The target was a DUF3168 domain-containing protein from Coriobacteriia. Its binding site combined a surface of beta strands with neighboring loops, and a 94-residue minibinder lay against it, mostly through its third helix. All structures and binding outcomes here were computed, not measured.

Target sequence: MPRAVQRLSLAVFLGCLIDAIEQGTGTKCYDSPENRASPLYSVELQNTQPENTKTMYIDAISVWVHCISEPVRPYSNAKVLGMIQRLEQALADGFELPEPFSLYRTTFDGVQTLKKDETDEGHAIVGVTFRVCYGLRVK

Starting binder: SFPDRALRNFNYTRREMRRVVRRFRALLADPRISEAEKARIRVALRFVSRRFRTRQAVAEIFIRNVRRRMRRGEFVSRQDRRRYRELRRRYFEQ

Predicted starting complex, target first:
């Protein structure tokens, strides 16, 4: 019986994503927004689904990225909108995954919500789907 | 203390959250409270408010998805319909 193709660890993936966001934006990124100073990004895994092609085993990993801007008075969306733009720029060219895994495609699913909180922090949620190749399909 | 108790609650409704914010703001306006203590109160308010908004934002996305499925005539389970009503009541109704 051939061994099943090993999938990328979600913990490893999220660590790599966190690092990519921090390096590309210069803003701290966490796996939870709780008890952290703004500005910050926080990643939240939504689901995974197989999306194999003819030649590749592909996992589609859907993530919400929380963008929480520093409080400003008077309030403006400018800070959180800037965070969204920098996030998109940071992820546009992909990022490295450990061998043998590779990032096949990144899709920006868009801003899901954007609101101000009671302390005048902006809070946006941006959907991003990462398609990771975890092996080649052979004849 | 009130700030410590507030930080331990993860399940505020919108109505409860409004009440909690009012109480935090009253403390911050009280001239008898030291600036050192007010700094701690501001941090607590920020974290409690962010926790509520994070949960409310997630609920909003679920609510929008259920509404879209209903409009398109797509299947929505009995459990999902109950959750939809619960989240609306909890996070968006007065």
């Amino acid at each position: 019986m051939p061994r099943a193709v090993q999938r990328l660890s979600l913990a490893v993936f999220l660590g790599c994503l966190i690092d990519a966001i921090e390096q590309g934006t210069g803003t701290k990124c966490y796996d939870s927004p709780e008890n952290r100073a703004s500005p910050l990004y926080s990643v939240e895994l939504q689901n995974t689904q197989p999306e194999n092609t003819k030649t590749m085993y592909i996992d589609a990993i859907s993530v919400w990225v929380h963008c929480i801007s520093e409080p400003v008075r008077p309030y403006s969306n400018a800070k959180v909108l800037g965070m969204i733009q920098r996030l998109e720029q940071a992820l546009a060219d992909g990022f490295e995954l450990p061998e043998p895994f590779s990032l096949y495609r990144t899709t920006f699913d868009g801003v899901q919500t954007l609101k101000k909180d009671e302390t005048d922090e902006g809070h946006a949620i941006v959907g991003v789907t990462f398609r990771v190749c975890y092996g080649l399909r052979v004849k | 203390s009130f700030p410590d108790r507030a930080l331990r609650n993860f399940n505020y409704t919108r109505r409860e959250m409004r009440r909690v914010v009012r109480r935090f703001r009253a403390l911050l306006a009280d001239p008898r409270i030291s600036e050192a203590e007010k700094a701690r109160i501001r941090v607590a308010l920020r974290f409690v408010s962010r926790r509520f908004r994070t949960r409310q934002a997630v609920a909003e996305i679920f609510i929008r998805n259920v509404r879209r499925r209903m409009r398109r005539g797509e299947f929505v389970s009995r459990q999902d319909r109950r959750r939809y009503r619960e989240l609306r009541r909890r996070y968006f109704e007065q």

The first candidate carried two mutations in that third helix, R53I and I61V. R53 had rested against the target's D117, and I61 against its W64, Q112, T113 and I125. Against the starting design, the pair likely won on binding. I53 added the target's H123, while the smaller V61 kept steady contact only with W64. Either mutation could have been responsible, and both went into the current lead.

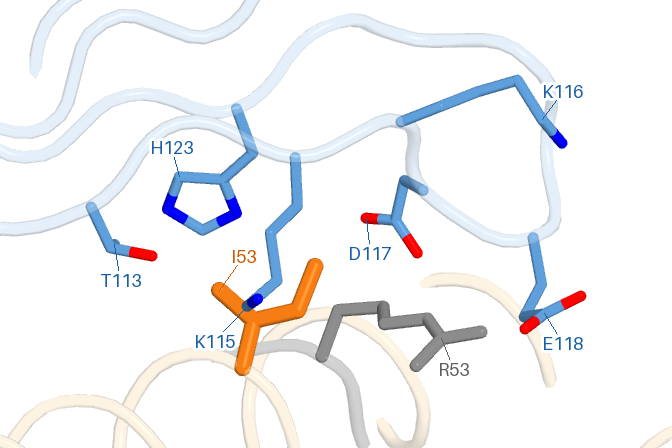
R53I near target D117 and H123, with the old side chain gray, the new one orange and target residues blue. In every panel, a dashed line is a polar contact in that particular model; the text counts only contacts that most of the models share.

Next, I53R restored the arginine, replacing an isoleucine that touched the target's D117 and H123. This weakened predicted binding sharply. The binder shifted, and R53 lay against K115 and D117, away from H123. A compact hydrophobic group apparently suited this spot better than a long cation beside the target's lysine, so I53 stayed.

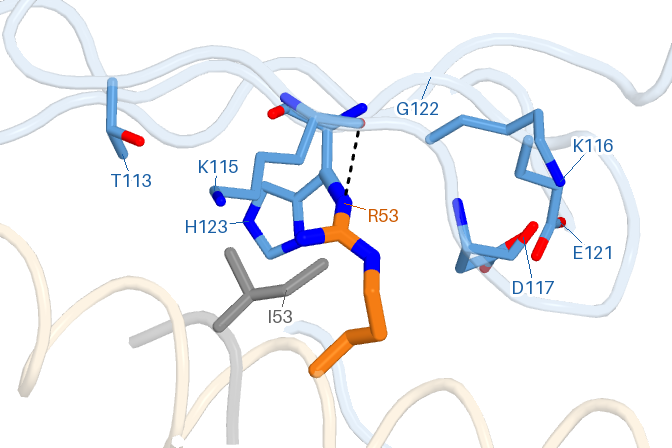
I53R with target K115, D117 and H123.

R46H and E60R came together. R46 had only grazed the target's N35–A37 loop, T119 and E121, and E60 had brushed its Q112 and T113. The result was a large loss in predicted affinity. No reliable bound arrangement emerged, leaving no contacts to interpret. Arginine at 60 might have repelled the target's nearby K115, but the blame could not be divided.

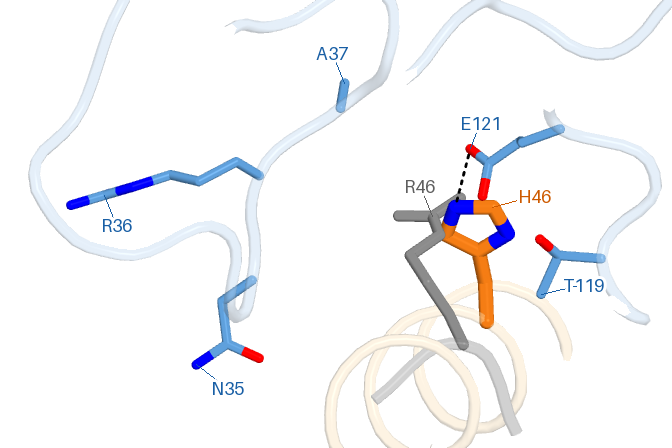
R46H with target N35, R36, A37, T119 and E121.

A57L enlarged a third-helix alanine that sat against the target's W64 and T113. With it, the binder's grip was expected to stay about the same. Leucine kept T113 and reached K115 and H123 but gave up W64, perhaps an even trade. It was not carried forward.

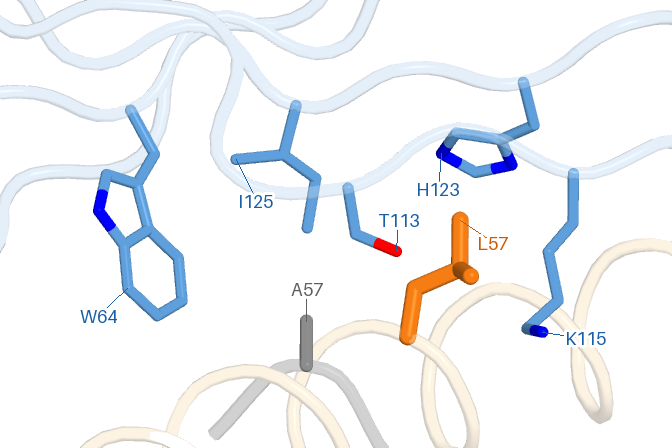
A57L among target W64, T113, K115 and H123.

L45W replaced a leucine, earlier in the same helix, that touched T119 in a target loop. In the prediction, it seemed to hurt binding badly. Tryptophan contacted both E118 and T119, but the binder's S49 lost touch with E118, and its R25 lost a hydrogen bond to that residue's backbone. The double ring may have been too bulky to sit comfortably beside the loop.

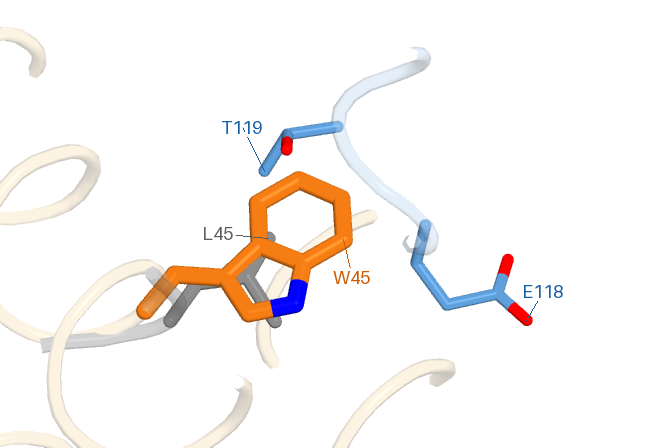
L45W beside target E118 and T119.

A57M returned to the alanine facing the target's W64 and T113. The substitution enhanced predicted affinity and joined the current lead. Methionine touched T113, K115 and H123, as leucine had, and also A124 and I125. Its longer, unbranched chain probably let it settle along the strands where leucine fell short.

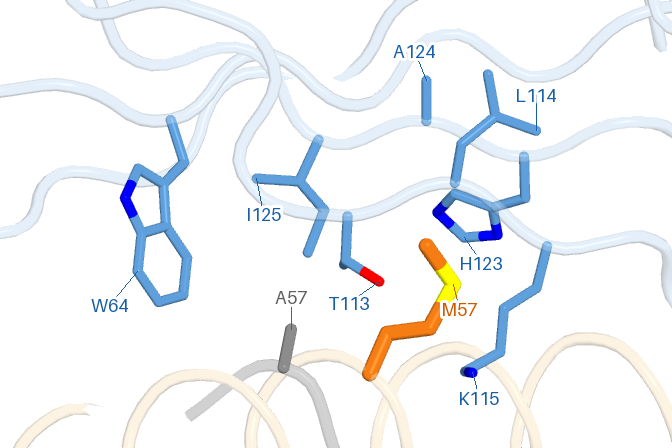
A57M with target T113, K115, H123, A124 and I125.

The next candidate combined R51S and M57Q. R51 had formed a salt bridge with the target's E34, and M57 had covered the strand patch from T113 to I125. Against the current lead, the pair likely lost by a wide margin. S51 made no lasting contact. Q57 hydrogen-bonded to T113 and H123 but let go of A124, and the binder's R50 lost its hold on target P33. Removing a salt bridge and burying a polar amide could each have been costly, and the new hydrogen bonds evidently did not compensate.

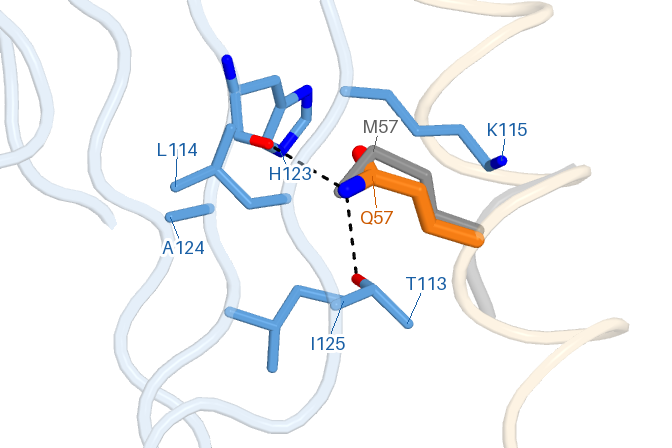
M57Q with target T113, K115, H123 and I125.

E60Q removed the charge from a glutamate that now hydrogen-bonded to the target's T113 and formed a salt bridge with its K115. This weakened binding in the model. Glutamine kept the hydrogen bond but lost the salt bridge. Since the two side chains are nearly the same shape, the negative charge was probably what mattered, and E60 remained.

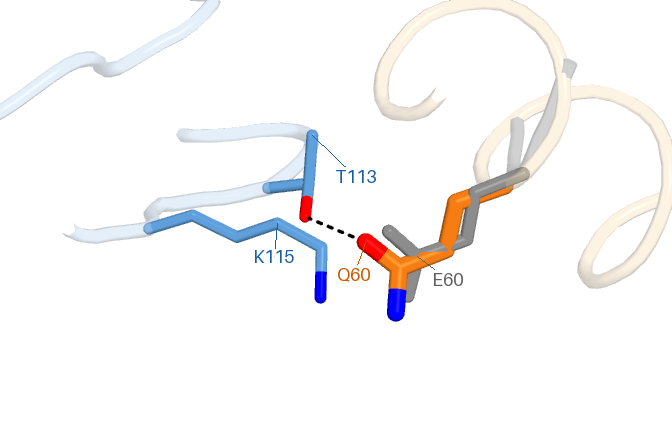
E60Q beside target T113 and K115.

V61I put back the original isoleucine where valine was touching the target's W64 and T113. It brought a gain in predicted affinity and was kept. The extra carbon reached Q112, plausibly filling out the contact with the strands. It also suggested that the first candidate had owed its gain to R53I.

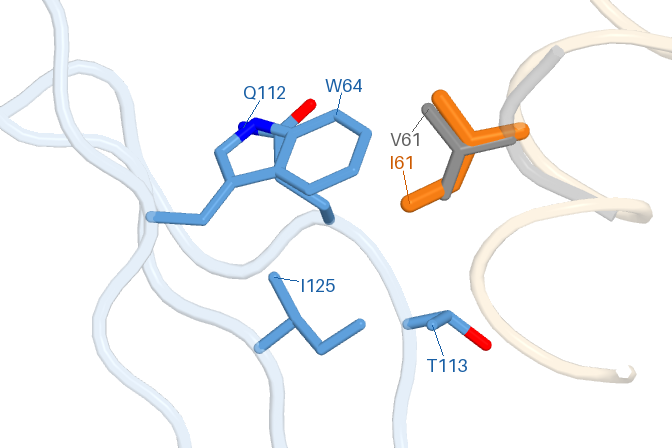
V61I with target W64, Q112, T113 and I125.

L45F and S49A both faced the target's D117–T119 stretch. L45 by now only skimmed T119, while S49 hydrogen-bonded to D117. With both mutations present, the binder's hold was expected to tighten. F45 lay against E118 and T119, A49 rested on D117, and the binder's R51 regained its salt bridge with target E34. Phenylalanine may have covered the loop without tryptophan's bulk, and alanine generally favors helices more than serine does. Neither was tested alone, and both entered the current lead.

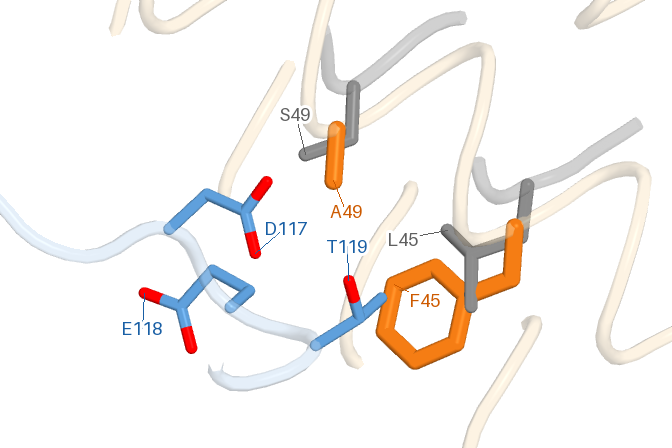
L45F and S49A beside target D117, E118 and T119.

R46H then appeared alongside R50W. R46 had touched the target's P71 and E121. R50 had hydrogen-bonded to the backbone of its P33 and R36, leaned on I68 and formed a salt bridge with E121. The pair seemed to hurt predicted binding severely. H46 hydrogen-bonded to E121 and the R36 backbone, while W50 lay against P33, I68 and H123 with none of arginine's polar bonds. Losing those was a plausible cause, though the histidine could have contributed.

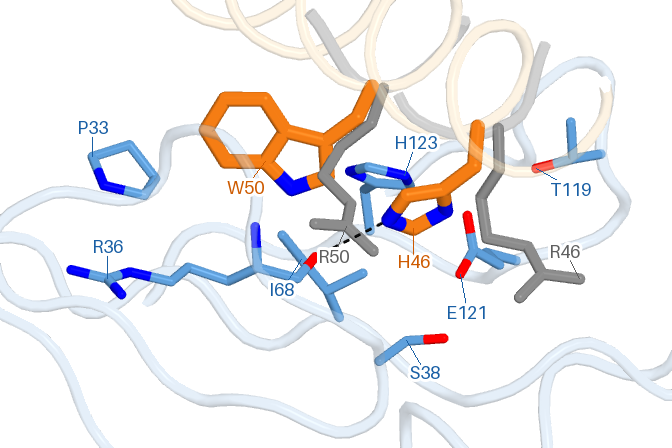
R46H and R50W with target P33, R36, I68, E121 and H123.

R50K changed only the arginine that linked the target's P33, R36, I68 and E121. The substitution greatly reduced predicted affinity. Lysine still touched I68, but it paired with D117 instead of E121 and made neither backbone hydrogen bond. Positive charge alone was apparently not enough: arginine's flat guanidinium group can donate hydrogen bonds to several partners at once, in a geometry lysine cannot copy.

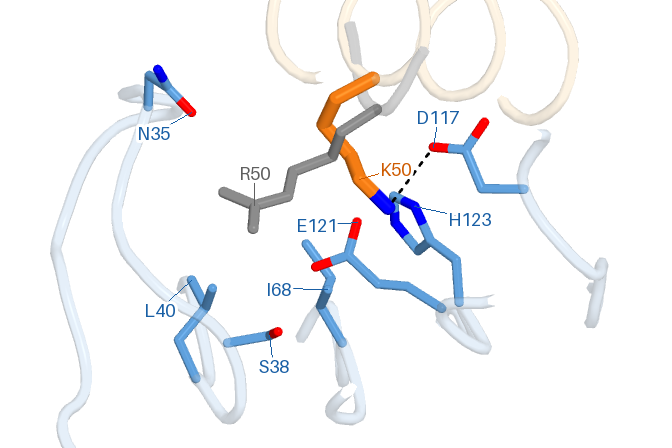
R50K with target I68, D117 and E121.

R51K and I61N altered the arginine paired with the target's E34 and the isoleucine resting on its W64, Q112, T113 and I125. Against the current lead, this candidate likely lost on binding. K51 still touched E34 but formed no salt bridge, and N61 retained only W64. A weaker charge pairing, a polar group on a largely hydrophobic patch, or both could have explained it.

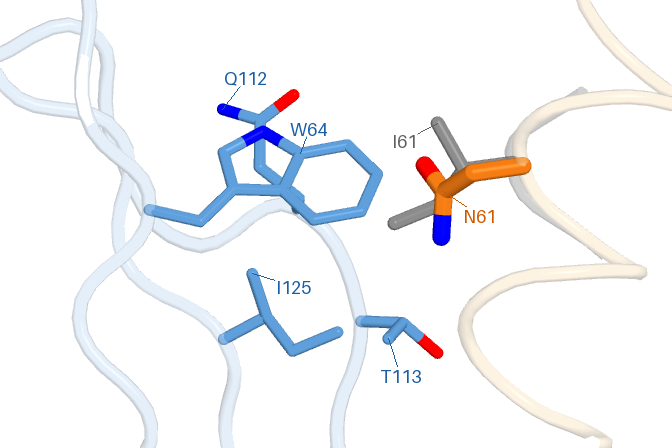
I61N with target W64, Q112, T113 and I125.

R46V shortened the arginine lying against the target's P71 and E121. It left predicted binding about as it was. Valine touched T119 instead, and the binder's R50 gained contact with target P33. Arginine therefore seemed dispensable at 46, unlike at 50, but the current lead went unchanged.

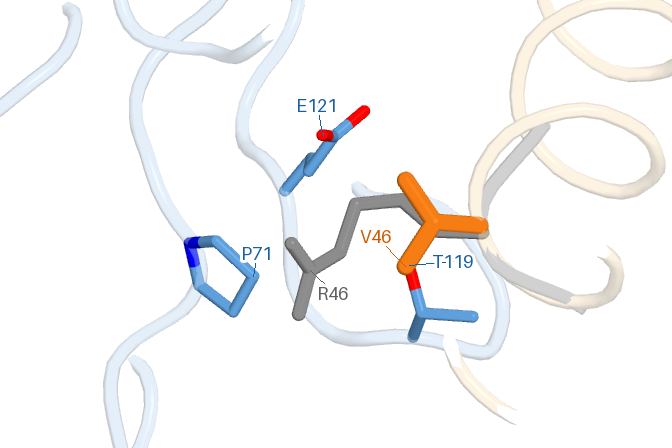
R46V with target P71, T119 and E121.

R50Y put tyrosine in place of the arginine bonded to the target's E121 and to its backbone at P33 and R36. The outcome was a steep loss in predicted affinity. Like tryptophan, the ring touched P33, I68 and H123 without reproducing the polar bonds. The binder's R46 took up bonds to R36 and E121, as it had with R50K, yet that apparently could not replace an arginine reaching in from position 50.

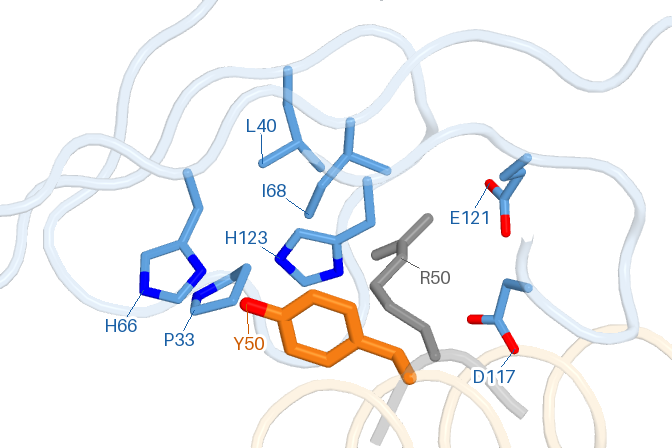
R50Y with target P33, I68, E121 and H123.

R25F, in the second helix, replaced an arginine that held the target's E118 through a salt bridge and a backbone hydrogen bond. The binder's grip was expected to hold roughly steady. Phenylalanine hardly met E118, so those bonds may have been worth little at the edge of the site, where water competes for them. That also made the lost R25 hydrogen bond an unlikely explanation for the L45W result. R25 was retained.

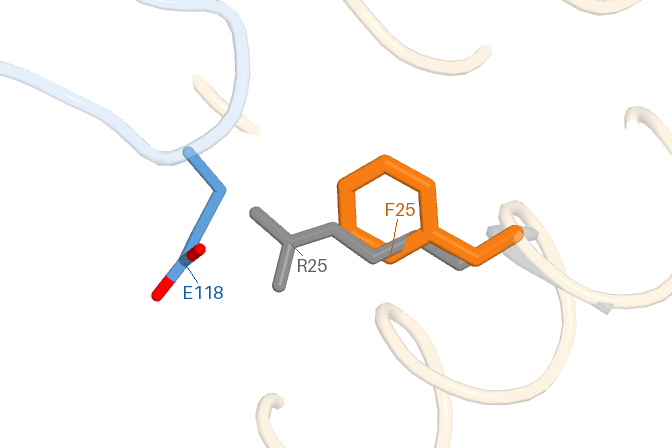
R25F beside target E118.

The best design overall was the one reached with L45F and S49A. It differed from the start by L45F, S49A, R53I and A57M, and it was predicted to bind far better, with a confidently modelled interface.

Final binder: SFPDRALRNFNYTRREMRRVVRRFRALLADPRISEAEKARIRVAFRFVARRFITRQMVAEIFIRNVRRRMRRGEFVSRQDRRRYRELRRRYFEQ

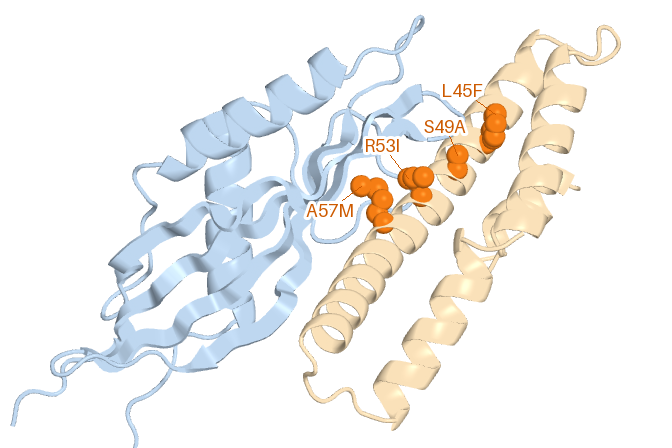
The whole final complex, with the target pale blue, the binder pale orange and side chains that differ from the start as orange spheres.

For this target, the predictions favored a helix with specific charged anchors and well-fitted hydrophobic side chains. Binder position 50 needed arginine, linking the target's E121 to the backbone of P33 and R36. Position 60 preferred glutamate opposite target K115. Arginine at 51, facing target E34, looked worth keeping, although it was only ever changed alongside another mutation.

Along the target's strands, the favored residues were isoleucine at 53 near K115 and D117, methionine at 57 reaching A124 and I125, and isoleucine at 61 over W64 and Q112. Phenylalanine at 45 and alanine at 49 were favored as a pair beside the target's D117–T119 stretch. Positions 25 and 46 each gave up arginine, for phenylalanine and valine respectively, at little predicted cost.

The predictions argued against lysine or aromatic rings at 50, tryptophan at 45, arginine at 53 and loss of the negative charge at 60. Polar amides at 57 or 61 and histidine at 46 also deserved caution, since they appeared only in double mutants predicted to bind less well.